# Nanobody mutations against a bacterial multi-ubiquitin domain-containing protein

Target, a multi-ubiquitin domain-containing protein: MASKNTDTIFVNTIEHEVPHEKISYATLIAMAFPGATGSNYIVKYYKGSSDKPTGTLPPSGEVMVKNDMDFRITGTGES

Starting nanobody (both chains are numbered sequentially): QVQLVESGGGLVQPGGSLRLSCAASGSISSVIYRGWYRQAPGKQRELVAHIYSGGNARYADSVKGRFTISRDNAKNTVYLQMNSLKPEDTAVYYCNELRNGYGSGGGGPSYAEESWGQGTQVTVSS

All structures and effects on binding described here are computational predictions, not measurements.

## 1. Candidate I32V

In the nanobody's CDR1, I32 rests against target P19. Shortening it to valine is predicted to be harmful, and the starting design remains the baseline. V32 contacts target M31 instead, so the extra carbon of isoleucine may help fill the space between these nonpolar residues.

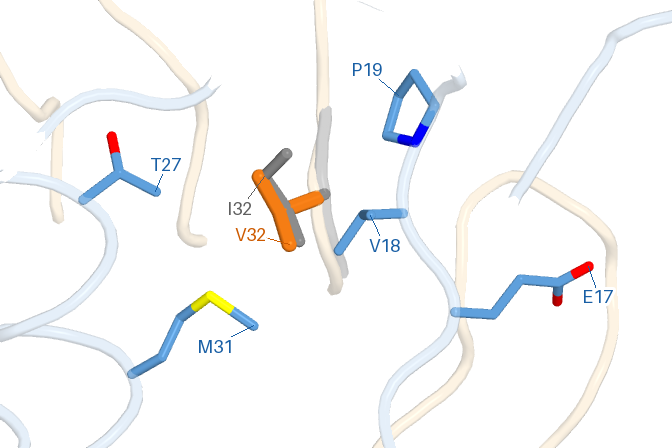
I32V near target P19 and M31, with the old side chain gray, the new one orange and target residues blue. These views use one predicted model apiece and draw its polar contacts as dashes; a bond that most other predictions lack is treated as absent in the text.

## 2. Candidate Y33D

CDR1 residue Y33 lies against M31 on the target's helix. With aspartate here, the candidate scores below the baseline. The nanobody docks differently, with D33 touching target T13 and forming a salt bridge to target R72. A small, charged group is probably a poor partner for methionine.

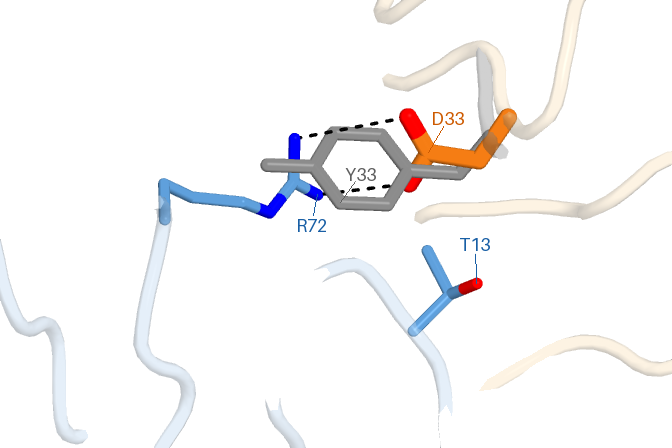
Y33D with target T13 and R72, the old binder overlaid on the new pose.

## 3. Candidate R58P

R58, in CDR2, leans on target E15 and hydrogen-bonds to its backbone. The predicted effect of proline is strongly negative. No reliable binding mode emerges, perhaps because proline removes a positive charge beside an acidic strand and also constrains the nanobody's backbone.

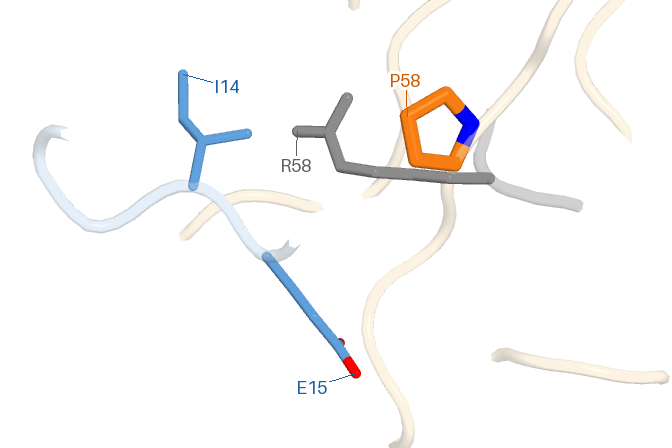
R58P beside target I14 and E15.

## 4. Candidate L98M

L98, in CDR3, sits against T27, A30 and M31 of the target helix. The modelled interface deteriorates with methionine. M98 touches the same residues, so the contacts do not explain the loss, though branched leucine may fit more snugly than a flexible chain.

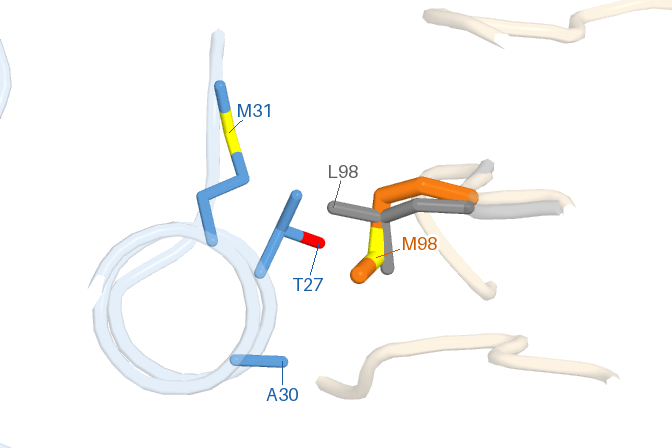
L98M with target T27, A30 and M31.

## 5. Candidate G54A

The backbone of G54, in CDR2, hydrogen-bonds to target K4. Alanine is predicted to be harmless but no better, and the baseline keeps glycine. A54 loses that bond and only grazes target T6 and E17, suggesting that the K4 contact is dispensable.

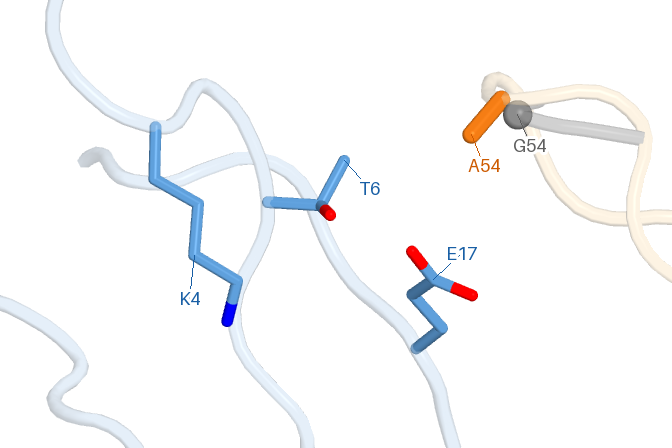
G54A near target K4, T6 and E17.

## 6. Candidate Y52N

CDR2 residue Y52 lies across target H16 and E17, hydrogen-bonding to H16 and to the backbone of target E15. The asparagine candidate scores far below the baseline. It cannot be placed confidently on the target, probably because asparagine lacks both the reach and the broad ring of tyrosine.

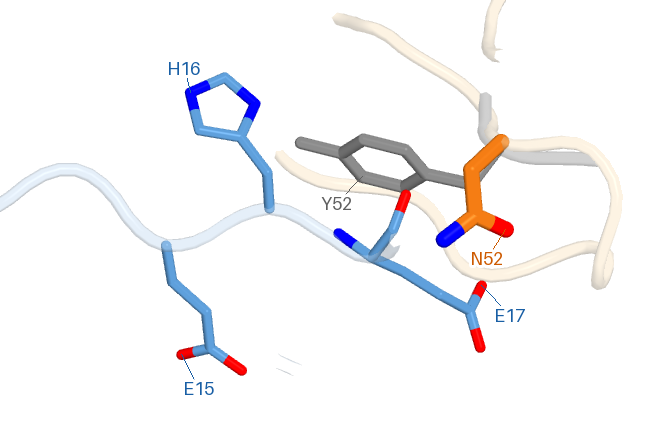
Y52N overlaid on the earlier pose, with target E15, H16 and E17.

## 7. Candidate P109L

P109, in CDR3, contacts target K22 and I23. With leucine, the modelled interface improves, and this candidate becomes the baseline. L109 lies against target P59 instead. Nanobody N100 gains a hydrogen bond to the backbone of target S24, and nanobody S110 bonds to the backbones of target A26 and P59. Removing proline may let the loop settle differently while leucine supplies a nonpolar contact.

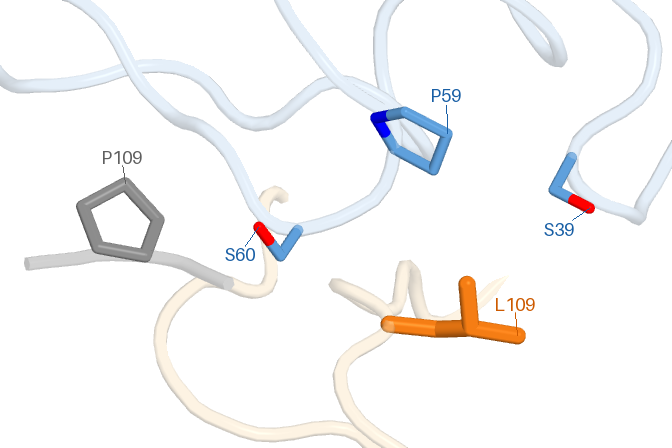
P109L with target S39, P59 and S60, the old binder overlaid on the new pose.

## 8. Candidate A112I

CDR3 residue A112 nestles against A26 and T27 of the target helix. Isoleucine is predicted to be very harmful. The complex has no dependable pose, suggesting that there is too little room here for a bulky, branched side chain.

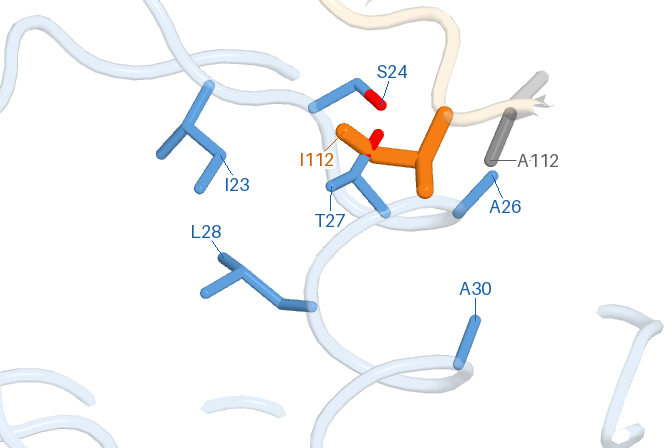
A112I overlaid on the earlier pose, with target S24, A26, T27 and A30.

## 9. Candidate G101D

G101, in CDR3, only brushes target T27. On mutation to aspartate, the modelled interface deteriorates sharply. No convincing pose is found. So light a contact explains little, but the loop may need glycine's flexibility or be unable to accommodate a charge here.

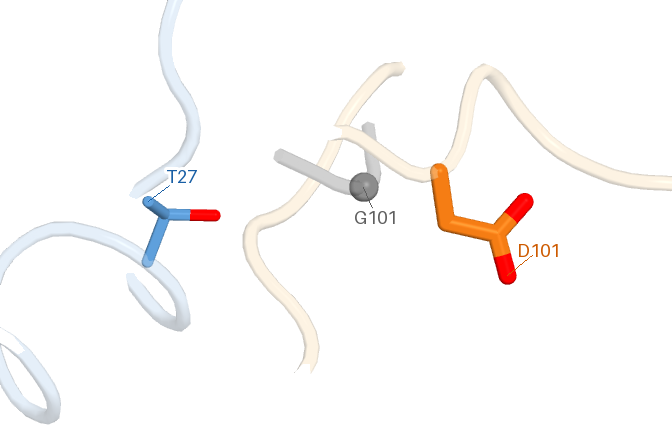
G101D overlaid on the earlier pose, with target T27.

## 10. Candidate S110G

CDR3 residue S110 hydrogen-bonds to the backbones of target A26 and P59 and touches target S60. Glycine scores about level with the baseline, which retains serine. G110 only skims target S24, A26 and S60, while nanobody R58 and Y111 lose their hydrogen bonds to target E15 and S24, respectively. These bonds apparently matter less than the structure suggests.

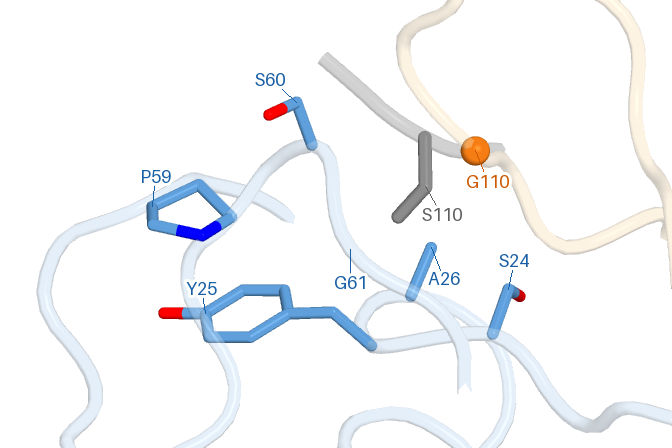
S110G with target S24, A26, P59 and S60.

## 11. Candidate N100S

N100, in CDR3, contacts target I23 and T27, and hydrogen-bonds to T27 and the backbones of target K22 and S24. The predicted effect of serine is negative. S100 merely touches T27, and nanobody S110 loses its bonds to target A26 and P59. The longer amide probably bridges the target's strand and helix in a way serine cannot.

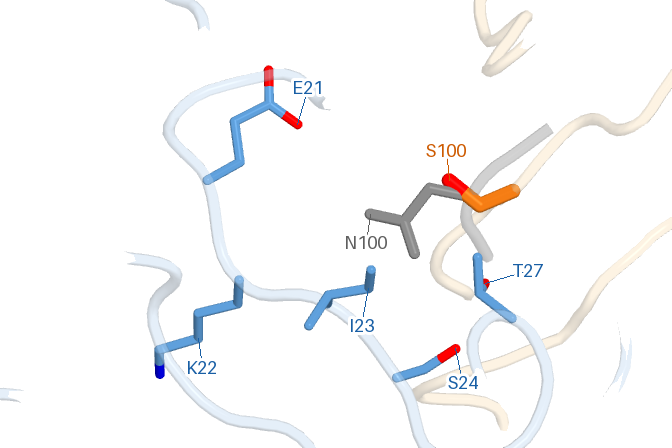
N100S with target K22, I23, S24 and T27.

## 12. Candidate E114Q

CDR3 residue E114 hydrogen-bonds to the backbone of target G35. Its neutral counterpart, glutamine, scores below the baseline. Q114 makes only glancing contact with target A30, P34 and G35. Nanobody Y102 gains packing against target E21, but nanobody W116 leaves target P34 and nanobody R58 loses its bond to target E15. A carboxylate, the stronger hydrogen-bond acceptor, may hold this edge of the interface better.

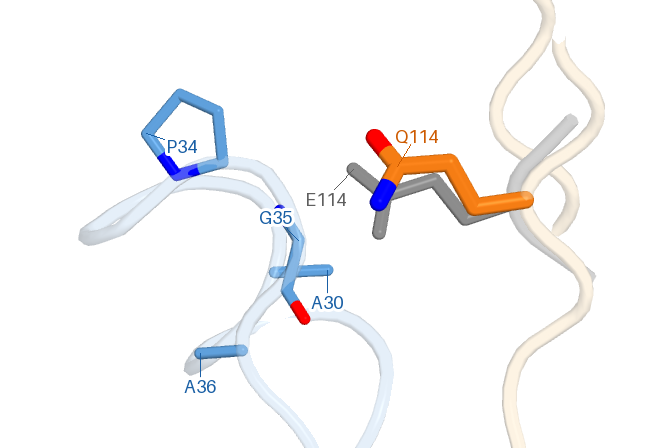
E114Q with target A30, P34 and G35.

## 13. Candidate L98Y

This mutation returns to L98, the CDR3 leucine against target T27, A30 and M31. Tyrosine is predicted to be severely harmful. The nanobody finds no well-defined position, probably because the ring crowds the helix. Together with L98M, this suggests a site sensitive to both size and shape.

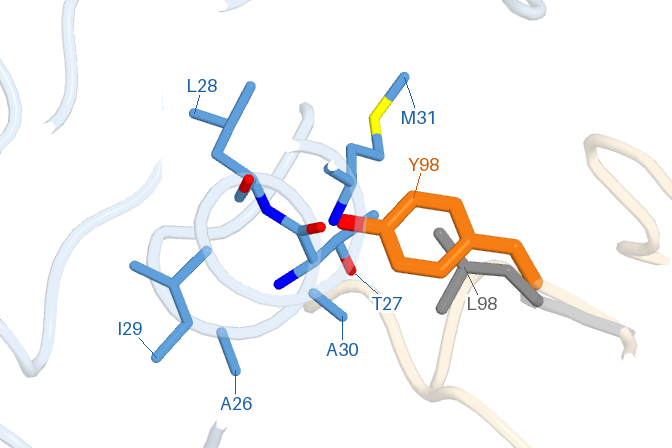
L98Y overlaid on the earlier pose, with target T27, A30 and M31.

## 14. Candidate G54N

In the current baseline, G54 of CDR2 makes only faint contact with target E17. The predicted effect of asparagine is positive, and it joins P109L in the baseline. N54 rests against target T6 and hydrogen-bonds to both T6 and E17. Its amide seems to exploit polar partners to which alanine's methyl group could not bond.

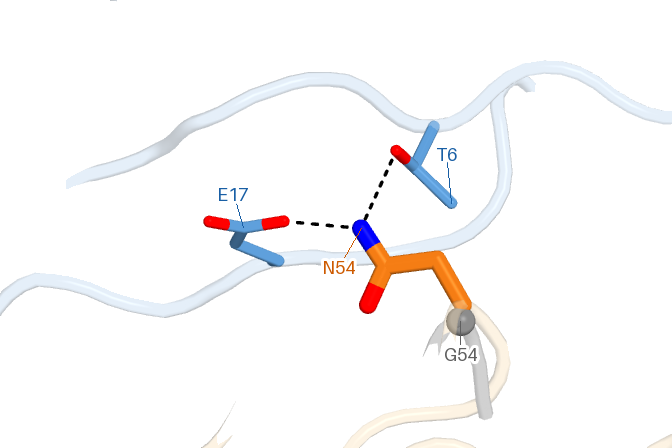
G54N with target T6 and E17.

## 15. Candidate Y111T

CDR3 residue Y111 hydrogen-bonds to target S24 through its own backbone. Threonine has a neutral predicted effect and is not carried forward. T111 lacks that bond and lightly touches target S24, A26 and T27, so neither the ring nor the bond appears essential.

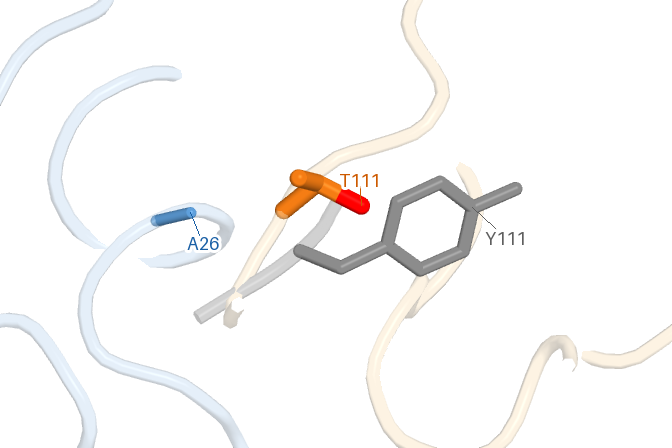
Y111T near target A26.

## 16. Candidate G106S

G106, in CDR3, has no persistent contact with the target. Serine is predicted to be helpful and enters the baseline. S106 has no persistent contact either, so direct interactions do not explain the gain. It may restrain a floppy, glycine-rich loop.

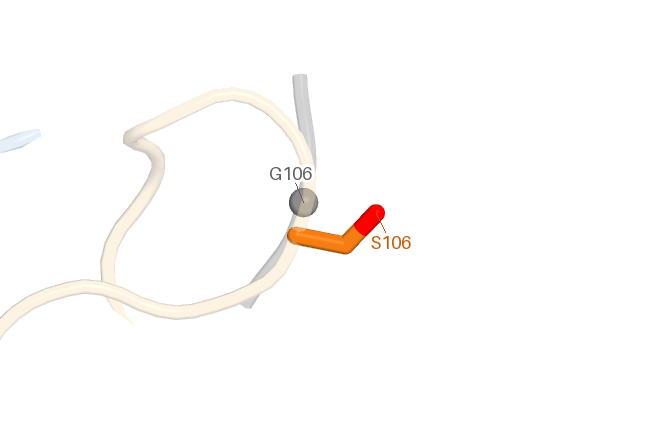
G106S, with no target residue close enough to be drawn.

## 17. Candidate Y111I

Y111 of CDR3, still bonded through its backbone to target S24, is now mutated to isoleucine. The candidate scores below the baseline, so tyrosine stays. I111 keeps the bond, and the backbone of nanobody G101 gains one to target T27, but nanobody A112 loses contact with T27. Since threonine is also branched yet tolerated, isoleucine's greater bulk or lack of a hydroxyl may shift the loop unfavorably.

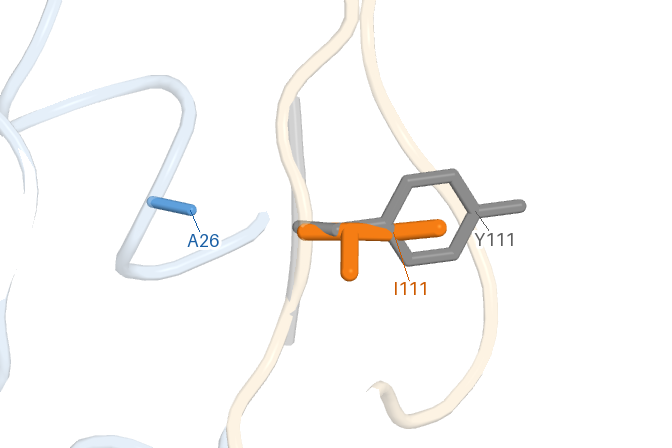
Y111I near target A26.

## Final design and target preferences

The best design combines P109L, G54N and G106S. It scores far above the starting nanobody, and its predicted interface is moderately confident.

Final sequence: QVQLVESGGGLVQPGGSLRLSCAASGSISSVIYRGWYRQAPGKQRELVAHIYSNGNARYADSVKGRFTISRDNAKNTVYLQMNSLKPEDTAVYYCNELRNGYGSGSGGLSYAEESWGQGTQVTVSS

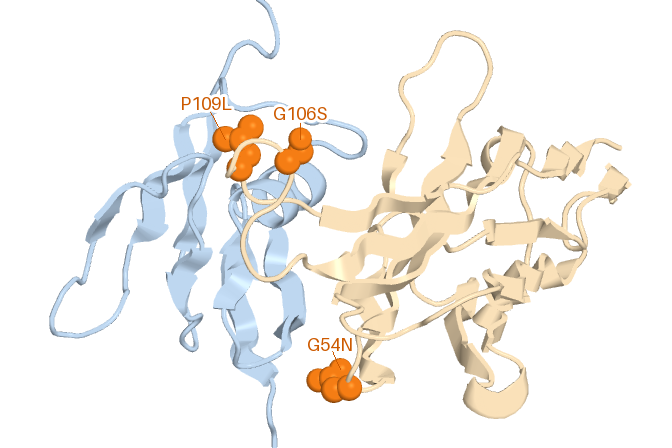
The final complex, with the target pale blue, the nanobody pale orange and the mutated side chains as orange spheres.

Along the target helix from A26 to M31, the predictions favor closely fitted, largely nonpolar nanobody side chains: isoleucine at 32, tyrosine at 33, leucine at 98 and a small alanine at 112. Nanobody N100 ties this patch to the preceding target strand with its amide.

The target strand from E15 to E17, with neighboring T6, favors polar partners in CDR2. These are an aromatic hydrogen bonder at 52, an amide at 54 and arginine at 58, which forms salt bridges to target E15 and E17 in the final model. Nanobody N56 also bonds to E17 but is untested.

At the edges, the predictions favor glutamate at nanobody position 114 for target G35, leucine at 109 for target P59, and serine over glycine at 106. Nanobody Y37 and W116 contact target P34, though neither is varied. Position 110 tolerates glycine, and 111 tolerates threonine but not isoleucine.

The predictions most strongly disfavor added bulk at nanobody positions 98 and 112, aspartate at 101, proline at 58 and exchanging the ring at 52 for a short amide. Even conservative mutations at 32, 98, 100 and 114 are predicted to weaken binding.